User: The target is an NlpC/P60 family protein from Campylobacter concisus, possibly a single domain of it.

Target sequence: QMTGEIIDEDNDREDKKFGSFFKKYLNTRAGGDCSGFVSIVNAKYQNMYFDEKTINRYYDNGGRKSKAIYNFYESKNLITHKNPKIGDLVFFSNTLGKGVQKNKDKKNITHVGIVTAVLGDETVKFIHNSGGKIIHSYMNLKQKNVHLKGNQEINSYLVRCSNSSCLAANRFAGYGKAK

Starting minibinder: DAFERLEKEFERAMKEVGGAATAAERRQLAQIFLRMMRRFAAGDSSSSSASSDRSEFLRRVAAIMRRRNQ

Co-folded model of the target and the binder:
Amino acid sequence: QMTGEIIDEDNDREDKKFGSFFKKYLNTRAGGDCSGFVSIVNAKYQNMYFDEKTINRYYDNGGRKSKAIYNFYESKNLITHKNPKIGDLVFFSNTLGKGVQKNKDKKNITHVGIVTAVLGDETVKFIHNSGGKIIHSYMNLKQKNVHLKGNQEINSYLVRCSNSSCLAANRFAGYGKAK
Amino acid sequence: DAFERLEKEFERAMKEVGGAATAAERRQLAQIFLRMMRRFAAGDSSSSSASSDRSEFLRRVAAIMRRRNQ
């Protein structure tokens, strides 16, 4: 319990050293929403994540682009739940709507971001458009119900609610391996 | 900073290949660029693996340019 061997990642939480890959987008409104941000990054880097015309074939009826991207990655066997790398996509389910208390439908993909760091305690840092603003957020799948470990955020809230079910780790739906 | 220099090198290469590169070739170059960025972020930019990624990037650019000049 108190003898956890998870080393604080203080030396790994300085995003100035390793976060500059996407730093120019921080605190901007790039993309307008989560999938719009990923789309802007995708276009800038030669469609390394997906081809836009191809994604059009992966929308559910009336569905979201974040789910379409997920469906494409799933169709290519590129969805993983372990061993994220910088640049991978990260998908979340059931992050929209007031009062969502539990993640009942794991295939209801509603949010997407880009992994920017994997820290020493296995906390994953990701950049995303959250409510119209580009920010970094955190997820730790080993400690899914923990928002703060000491003074360090290890799971950000992705849903407006007061309990741990709204933390990123409890909404996690998979990584999209960037190839 | 160092990431900016690497990004500028990538952008310069994309301009150099221009329309001679297919969409697939451009995507492959961007994917190699991502690997190079990952190694730099991990502090591994001088390893033999980092050198191999840079060599592969340059080799692919050269191949595209050779094809254009034919």
């Amino acid at each position: 319990q108190m003898t956890g061997e998870i080393i604080d990642e203080d030396n790994d939480r300085e995003d100035k050293k390793f976060g500059s890959f996407f730093k120019k987008y921080l605190n901007t409104r790039a993309g307008g929403d989560c999938s719009g941000f990923v789309s802007i990054v995708n276009a800038k880097y030669q469609n390394m994540y997906f081809d836009e015309k191809t994604i059009n074939r992966y929308y559910d009826n009336g569905g979201r682009k974040s789910k379409a991207i997920y469906n494409f990655y799933e169709s290519k066997n590129l969805i993983t739940h372990k061993n994220p790398k910088i640049g991978d996509l990260v998908f979340f389910s059931n992050t929209l709507g007031k009062g969502v208390q539990k993640n009942k439908d794991k295939k209801n993909i509603t949010h997407v971001g880009i992994v920017t760091a994997v820290l020493g305690d296995e906390t994953v840092k990701f950049i995303h458009n959250s409510g119209g603003k580009i920010i970094h957020s955190y997820m730790n799948l080993k400690q899914k119900n923990v928002h703060l470990k000491g003074n360090q955020e290890i799971n950000s809230y992705l849903v407006r609610c007061s309990n741990s079910s709204c933390l990123a780790a409890n909404r996690f739906a998979g990584y999209g391996k960037a190839k | 900073d160092a990431f900016e220099r690497l990004e500028k090198e990538f952008e310069r290469a994309m301009k150099e290949v221009g329309g001679a590169a297919t969409a697939a070739e451009r995507r492959q170059l961007a994917q190699i660029f991502l690997r190079m960025m990952r190694r730099f972020a991990a502090g591994d930019s001088s390893s033999s693996s980092a050198s191999s990624d840079r060599s592969e990037f340059l080799r692919r650019v050269a191949a595209i340019m050779r094809r254009r000049n034919q």

Reply: All structures and effects on binding here are computed predictions, not measurements.

User: In the first trial, does the binder's Met14→Ile + Ala42→Glu help or hurt?

Reply: It is predicted to help, and becomes the reference. In helix 1, Ile14 rests against target Gln46 as methionine did. In helix 2, Glu42 grazes target Ile86, where alanine had no steady partner. Such small contact changes don't explain the gain.

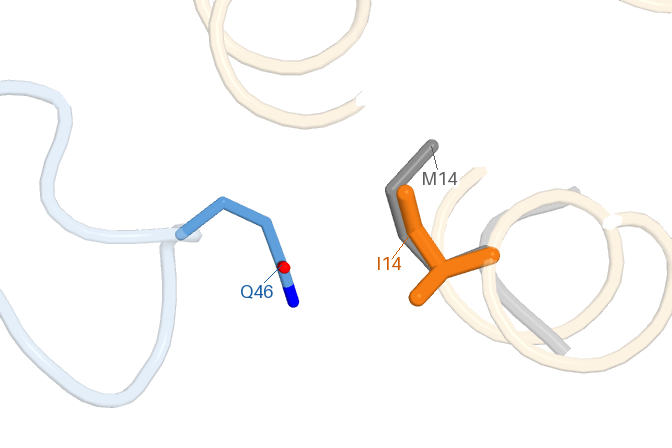
Met14→Ile beside target Gln46, with the old side chain gray, the new one orange and target residues blue. Each close-up shows one of several predicted models, with close polar atoms joined by dashes; only those that persist from model to model count as bonds in the text.

User: Would Phe10→Trp + Phe40→Leu hurt the binder's grip?

Reply: Yes, predicted binding weakens. The larger ring at 10 keeps target Tyr45 and adds Gln46, but binder Arg27 loses its hydrogen bond to the target's Asn47 backbone. Neither residue at 40 holds the target. Tryptophan may shift the fit, though it isn't tested alone.

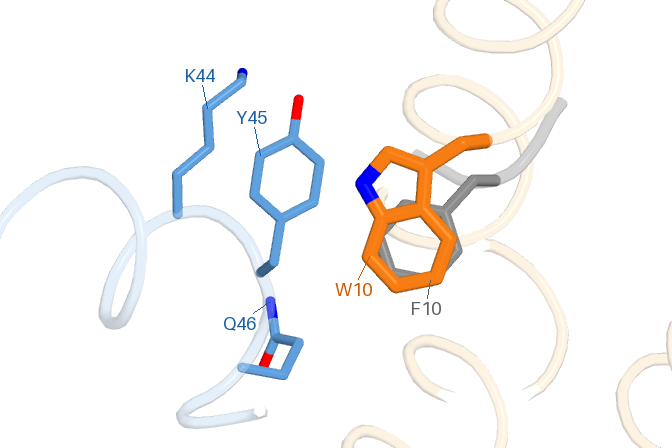
Phe10→Trp near target Lys44, Tyr45 and Gln46.

User: Give me a call on Phe3→Ser + Ile32→Lys + Leu34→Lys: keep, cut, or indifferent?

Reply: Cut; the prediction is far worse, with no reliable placement of the binder. In the reference, Phe3 lies against target Lys16, Lys17 and Phe18, Leu34 meets target Gly87, and Ile32 has no steady partner. Stripping hydrophobic surface from both helices may be the cost.

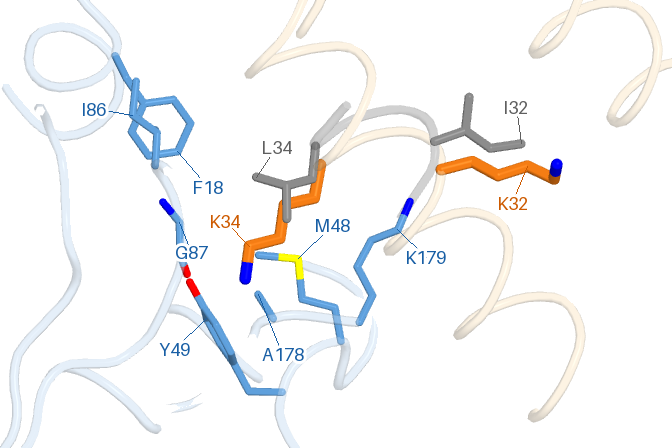
Leu34→Lys + Ile32→Lys overlaid on the earlier pose, near target Met48, Gly87 and Lys179.

User: Is Glu7→Trp + Arg27→Asn + Ile32→Trp predicted to improve on the reference?

Reply: No, it is a large step backward, leaving the pose uncertain. Glu7 touches target Phe21 and hydrogen-bonds to Tyr45, a role bulky tryptophan is unlikely to fill. Asparagine may be too short for Arg27's bond to target Asn47. Position 32 has no contact to lose.

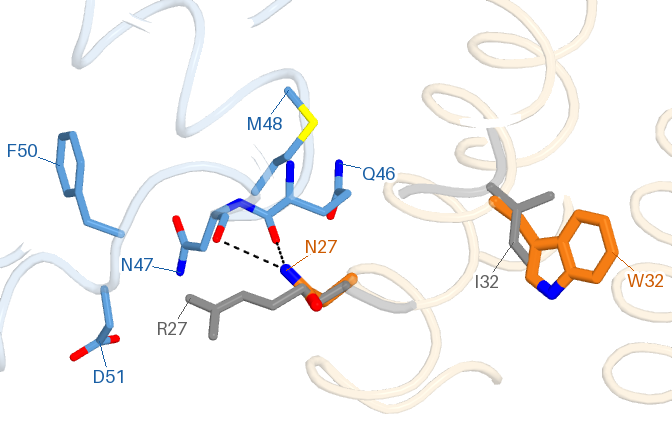
Arg27→Asn + Ile32→Trp near target Gln46, Asn47 and Met48.

User: Should Phe3→Asn + Arg38→Asn be considered a downgrade?

Reply: Yes, a large predicted downgrade, with no dependable docking. Besides Phe3's ring, it removes Arg38, which lies along target Lys85 and Ile86, hydrogen-bonds to the Ile86 backbone and forms a salt bridge with Asp88. Short, neutral asparagine seems a poor substitute for either.

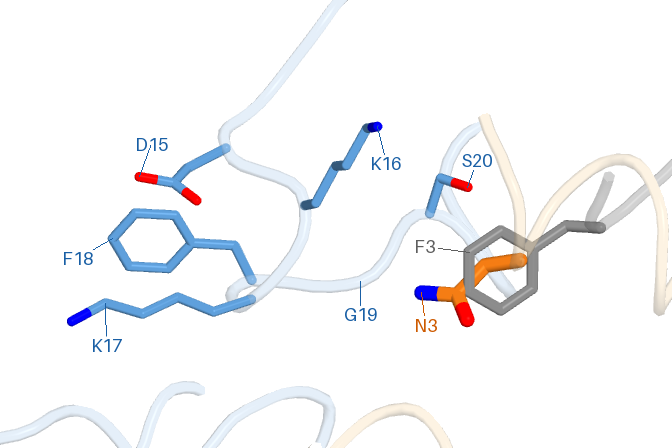
Phe3→Asn near target Lys16, Lys17 and Phe18.

User: Which direction does affinity move with Arg27→Phe + Met37→Leu?

Reply: Sharply downward in the prediction, and the binder's position becomes unclear. Phenylalanine's side chain cannot make Arg27's hydrogen bond to target Asn47. Leucine keeps the hydrophobic character of Met37, which sits on target Phe18 and Phe21. This trial cannot separate the two.

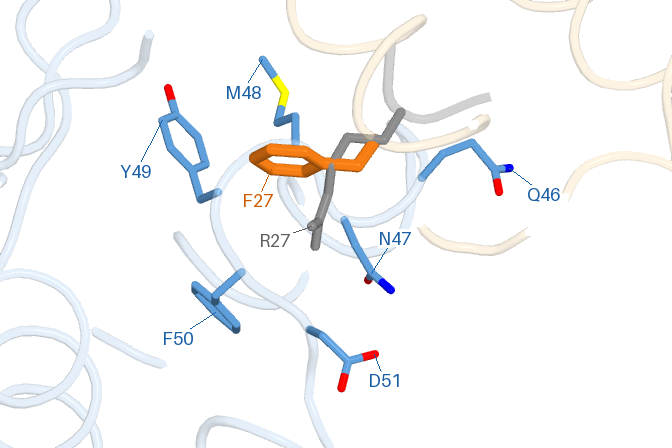
Arg27→Phe near target Asn47, Met48 and Phe50.

User: Does Arg26→Ala + Arg38→Lys help or hurt?

Reply: It is predicted to hurt badly, yielding no trustworthy complex. Alanine gives up Arg26's packing and hydrogen bond with target Gln46. Lysine keeps the charge at 38 but lacks arginine's forked tip, which may be needed to reach both target Ile86 and Asp88.

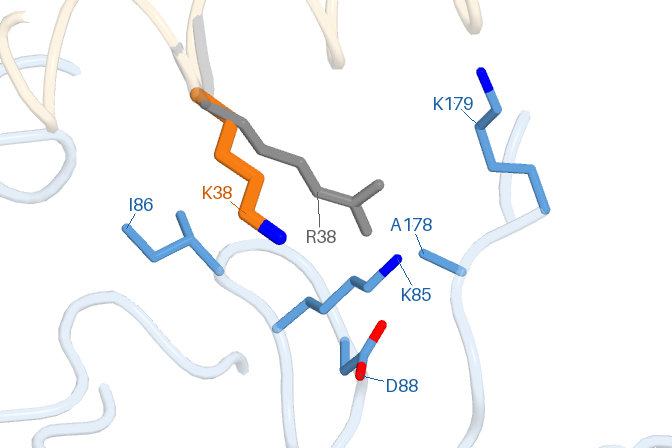
Arg38→Lys overlaid on the earlier pose, near target Lys85, Ile86 and Asp88.

User: Would Leu34→Phe weaken the grip?

Reply: No, predicted binding holds steady, so leucine stays. The ring keeps target Gly87 and also reaches Phe18, Phe21 and Met48. There seems to be room for a larger hydrophobic group, but more contact brings no clear gain.

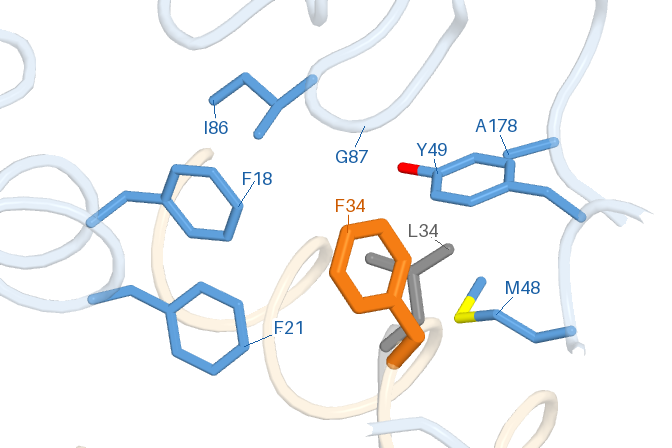
Leu34→Phe among target Phe18, Phe21, Met48 and Gly87.

User: Keep, cut, or indifferent on Phe3→Met + Glu42→Ile?

Reply: Indifferent; computed binding is flat and the reference stands. Met3 keeps target Phe18 and trades Lys16 and Lys17 for Ser20, suggesting a nonpolar chain can replace the ring. Ile42 only brushes target Lys17, much as glutamate brushed Ile86.

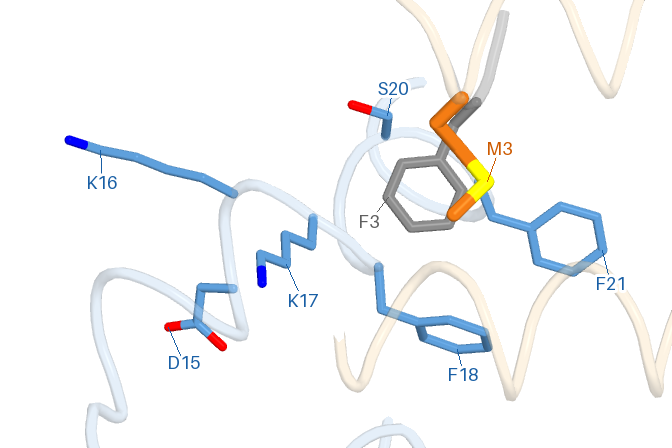
Phe3→Met near target Lys17, Phe18 and Ser20.

User: Is Arg27→Gln an improvement on the reference?

Reply: Yes, a predicted improvement, and the new reference. Glutamine keeps the hydrogen bond to the target's Asn47 backbone while shedding arginine's packing against Asn47 and Met48. A neutral donor of medium length apparently suits this spot, whereas asparagine may fall short and phenylalanine cannot donate.

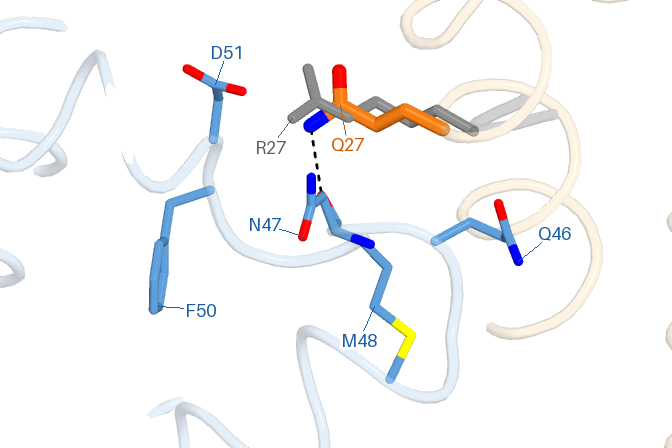
Arg27→Gln near target Asn47 and Met48.

User: Is Asp1→Asn + Gly43→Gln a downgrade?

Reply: No, a lateral move in the prediction, and it isn't carried forward. Asn1 leans on target Asp15 where aspartate skimmed Ser20, and binder Arg38 adds packing on target Ile86. Position 43 finds no partner either way. Both loop positions seem peripheral.

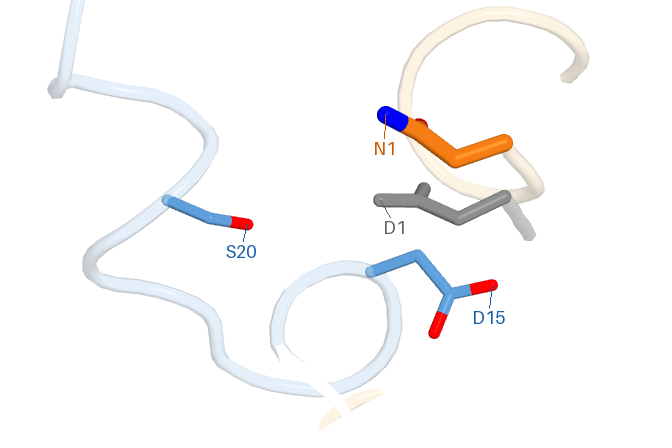
Asp1→Asn near target Asp15 and Ser20.

User: Which way does affinity move with Gln31→Ser?

Reply: Steeply downward, as modelled. In helix 2, Gln31 hydrogen-bonds to the target's Met48 backbone and lies against Lys179. Serine bonds to the Lys179 backbone instead, and binder Arg35 loses its own bond there. New contacts from binder Leu34 and Arg38 to target Ala178 don't compensate. Serine is probably too short to span the site.

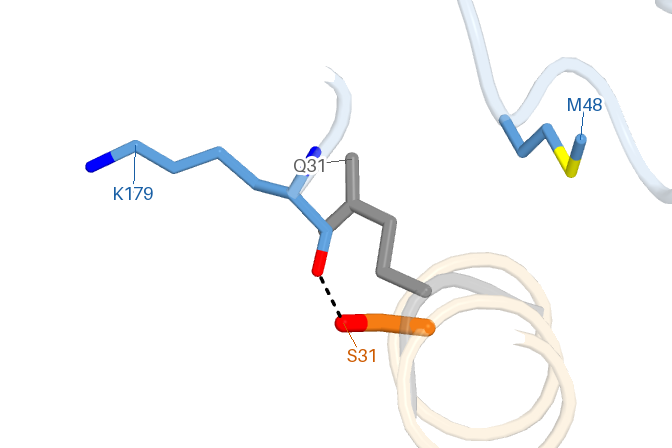
Gln31→Ser near target Met48 and Lys179.

User: Does Phe10→Trp + Arg38→Ile + Ala41→Leu help or hurt?

Reply: It hurts greatly in the prediction, with no credible binding arrangement. Isoleucine cannot make Arg38's salt bridge to target Asp88. Leucine may crowd target Phe18, where little Ala41 fits, and tryptophan enlarges the ring against target Tyr45 and Gln46. Any of them could contribute.

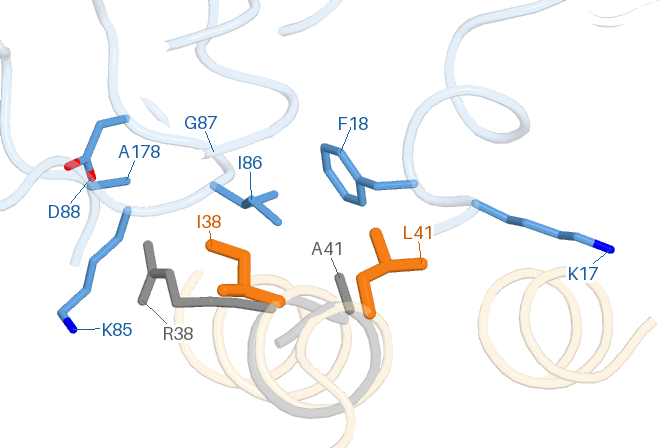
Ala41→Leu + Arg38→Ile overlaid on the earlier pose, near target Phe18, Ile86 and Asp88.

User: Would Asp1→Glu + Phe10→Tyr + Gln31→Met hurt the grip?

Reply: Yes, predicted binding weakens greatly. On the target, Glu1 drifts from Ser20, Tyr10 keeps Tyr45 but loses Gln46, and Met31 keeps Lys179 without bonding to Met48. Binder Glu7 swaps packing on target Tyr45 for a Lys24 salt bridge, and binder Ala30 gains contacts. As with Ser31, binder Arg35 loses its bond, hinting that Gln31 helps organize this corner.

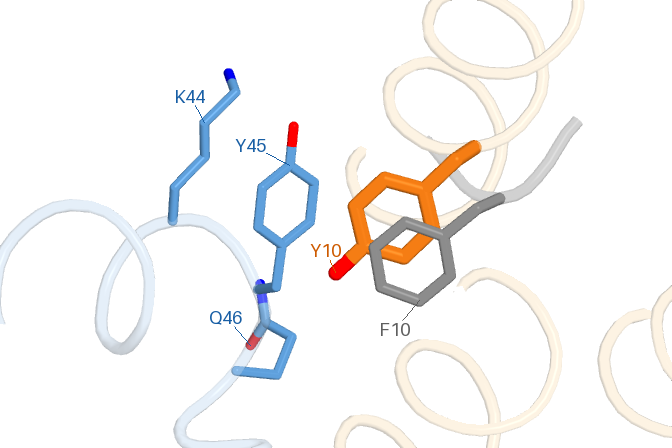
Phe10→Tyr near target Lys44, Tyr45 and Gln46.

User: What's the call on Leu58→Arg: keep, cut, or indifferent?

Reply: Indifferent; predicted binding is flat, so Leu58 remains. It sits in helix 3, where neither side chain engages the target.

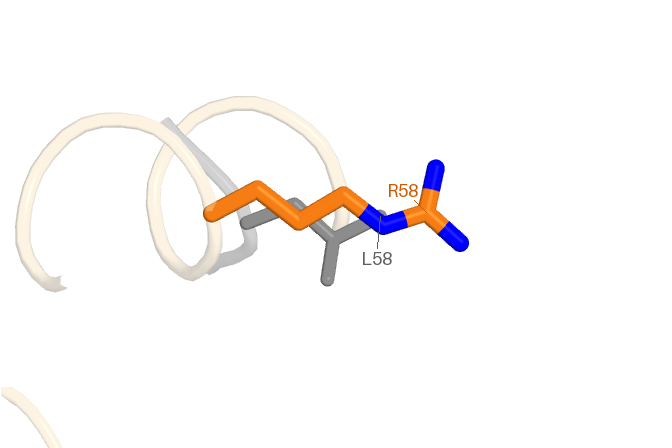
Leu58→Arg, with no target residue close enough to draw.

User: Does Phe3→Tyr + Leu34→Gln + Arg38→Asn improve on the reference?

Reply: No, it is a major predicted step backward, without a settled pose. Tyrosine adds a hydroxyl where Phe3 meets target Lys17 and Phe18, and glutamine puts a polar group where Leu34 now touches target Phe18 and Met48. Arg38's salt bridge goes too, so tyrosine can't be judged alone.

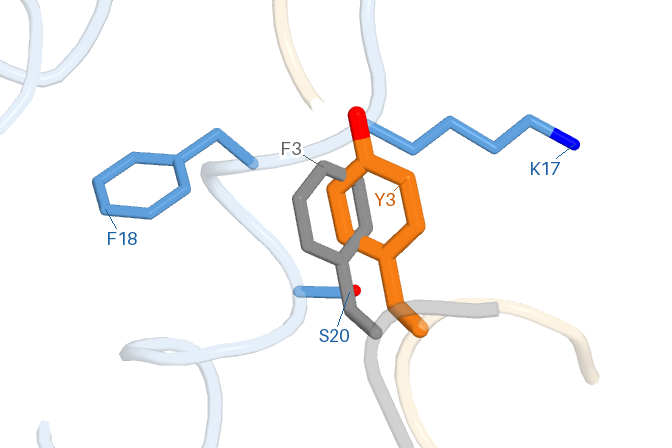
Phe3→Tyr overlaid on the earlier pose, near target Lys17, Phe18 and Ser20.

User: Should Glu7→Lys + Phe33→Ile + Arg35→Lys count as a downgrade?

Reply: Yes, a severe one in the prediction, which cannot place the binder with confidence. Lys7 reverses the charge near target Lys24 and Lys44, plausibly causing repulsion. Isoleucine removes Phe33's ring from target Phe21 and Tyr45, and Lys35 may not reproduce arginine's bond to target Lys179.

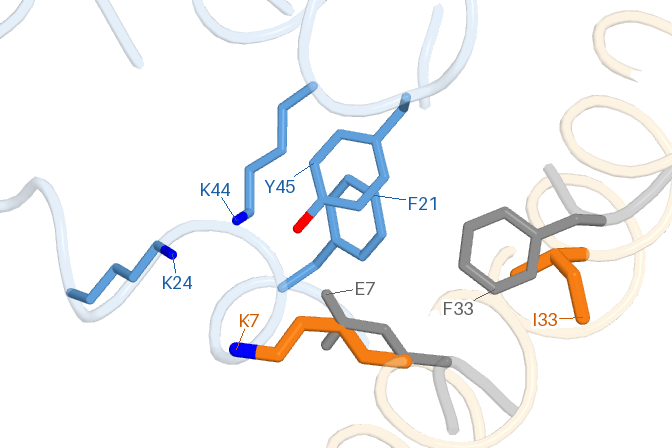
Glu7→Lys + Phe33→Ile near target Phe21, Lys24, Lys44 and Tyr45.

User: Where does affinity go with Met37→Leu + Phe40→Val + Ser45→Ala?

Reply: Upward in the prediction, so these edits are kept. Leu37 retains target Phe18 and Phe21, while binder positions 40 and 45 make no steady contact. Binder Phe3 gains target Phe21 and binder Phe33 gains target Met48, though Gln31 loses its bond to Met48. Snugger hydrophobic packing may be the reason, but no edit is isolated. Leu37's acceptance here suggests Phe27 caused their earlier joint loss.

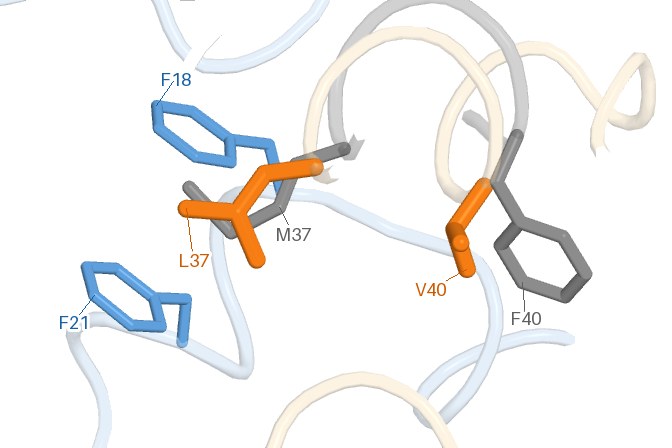
Met37→Leu + Phe40→Val near target Phe18 and Phe21.

User: Which design is best overall?

Reply: This latest one, predicted to bind far better than the start, with a confidently modelled interface. It carries Met14→Ile + Arg27→Gln + Met37→Leu + Phe40→Val + Ala42→Glu + Ser45→Ala.

Final sequence: DAFERLEKEFERAIKEVGGAATAAERQQLAQIFLRMLRRVAEGDASSSSASSDRSEFLRRVAAIMRRRNQ

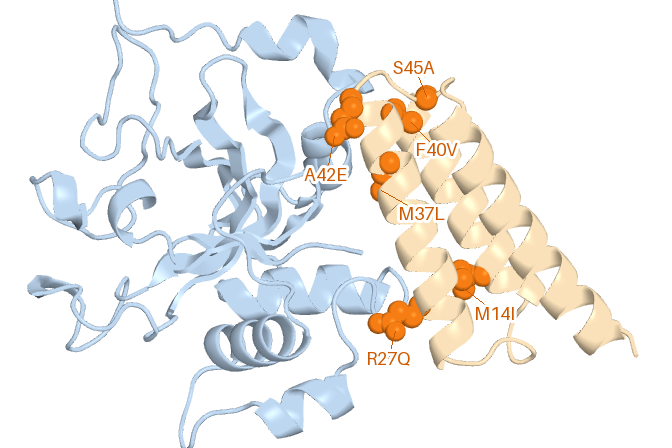
The final complex, with the target pale blue, the binder pale orange and side chains that differ from the start as orange spheres.

User: What does this target want from a binder?

Reply: The predictions favor a hydrophobic face across two helices. Binder Phe3, Phe10, Phe33, Leu34, Leu37 and a small Ala41 cover target Phe18, Phe21, Tyr45 and Met48. Methionine at 3 and phenylalanine at 34 appear tolerated.

Around that face, they favor well-matched polar partners. Binder Glu7 and Glu11 pair with target Lys24 and Lys44, and binder Arg26 bonds to target Gln46. Binder Gln27 and Arg35 bond to the target backbone at Asn47 and Lys179, with binder Gln31 against Lys179. Binder Arg38 links target Ile86 and Asp88.

They disfavor shortening Gln31 to serine. Less certainly, since these edits come in combinations, they argue against replacing Arg38, even with lysine, and against polar residues at 3 or 34, larger rings at 10, and bulk or positive charge at 7.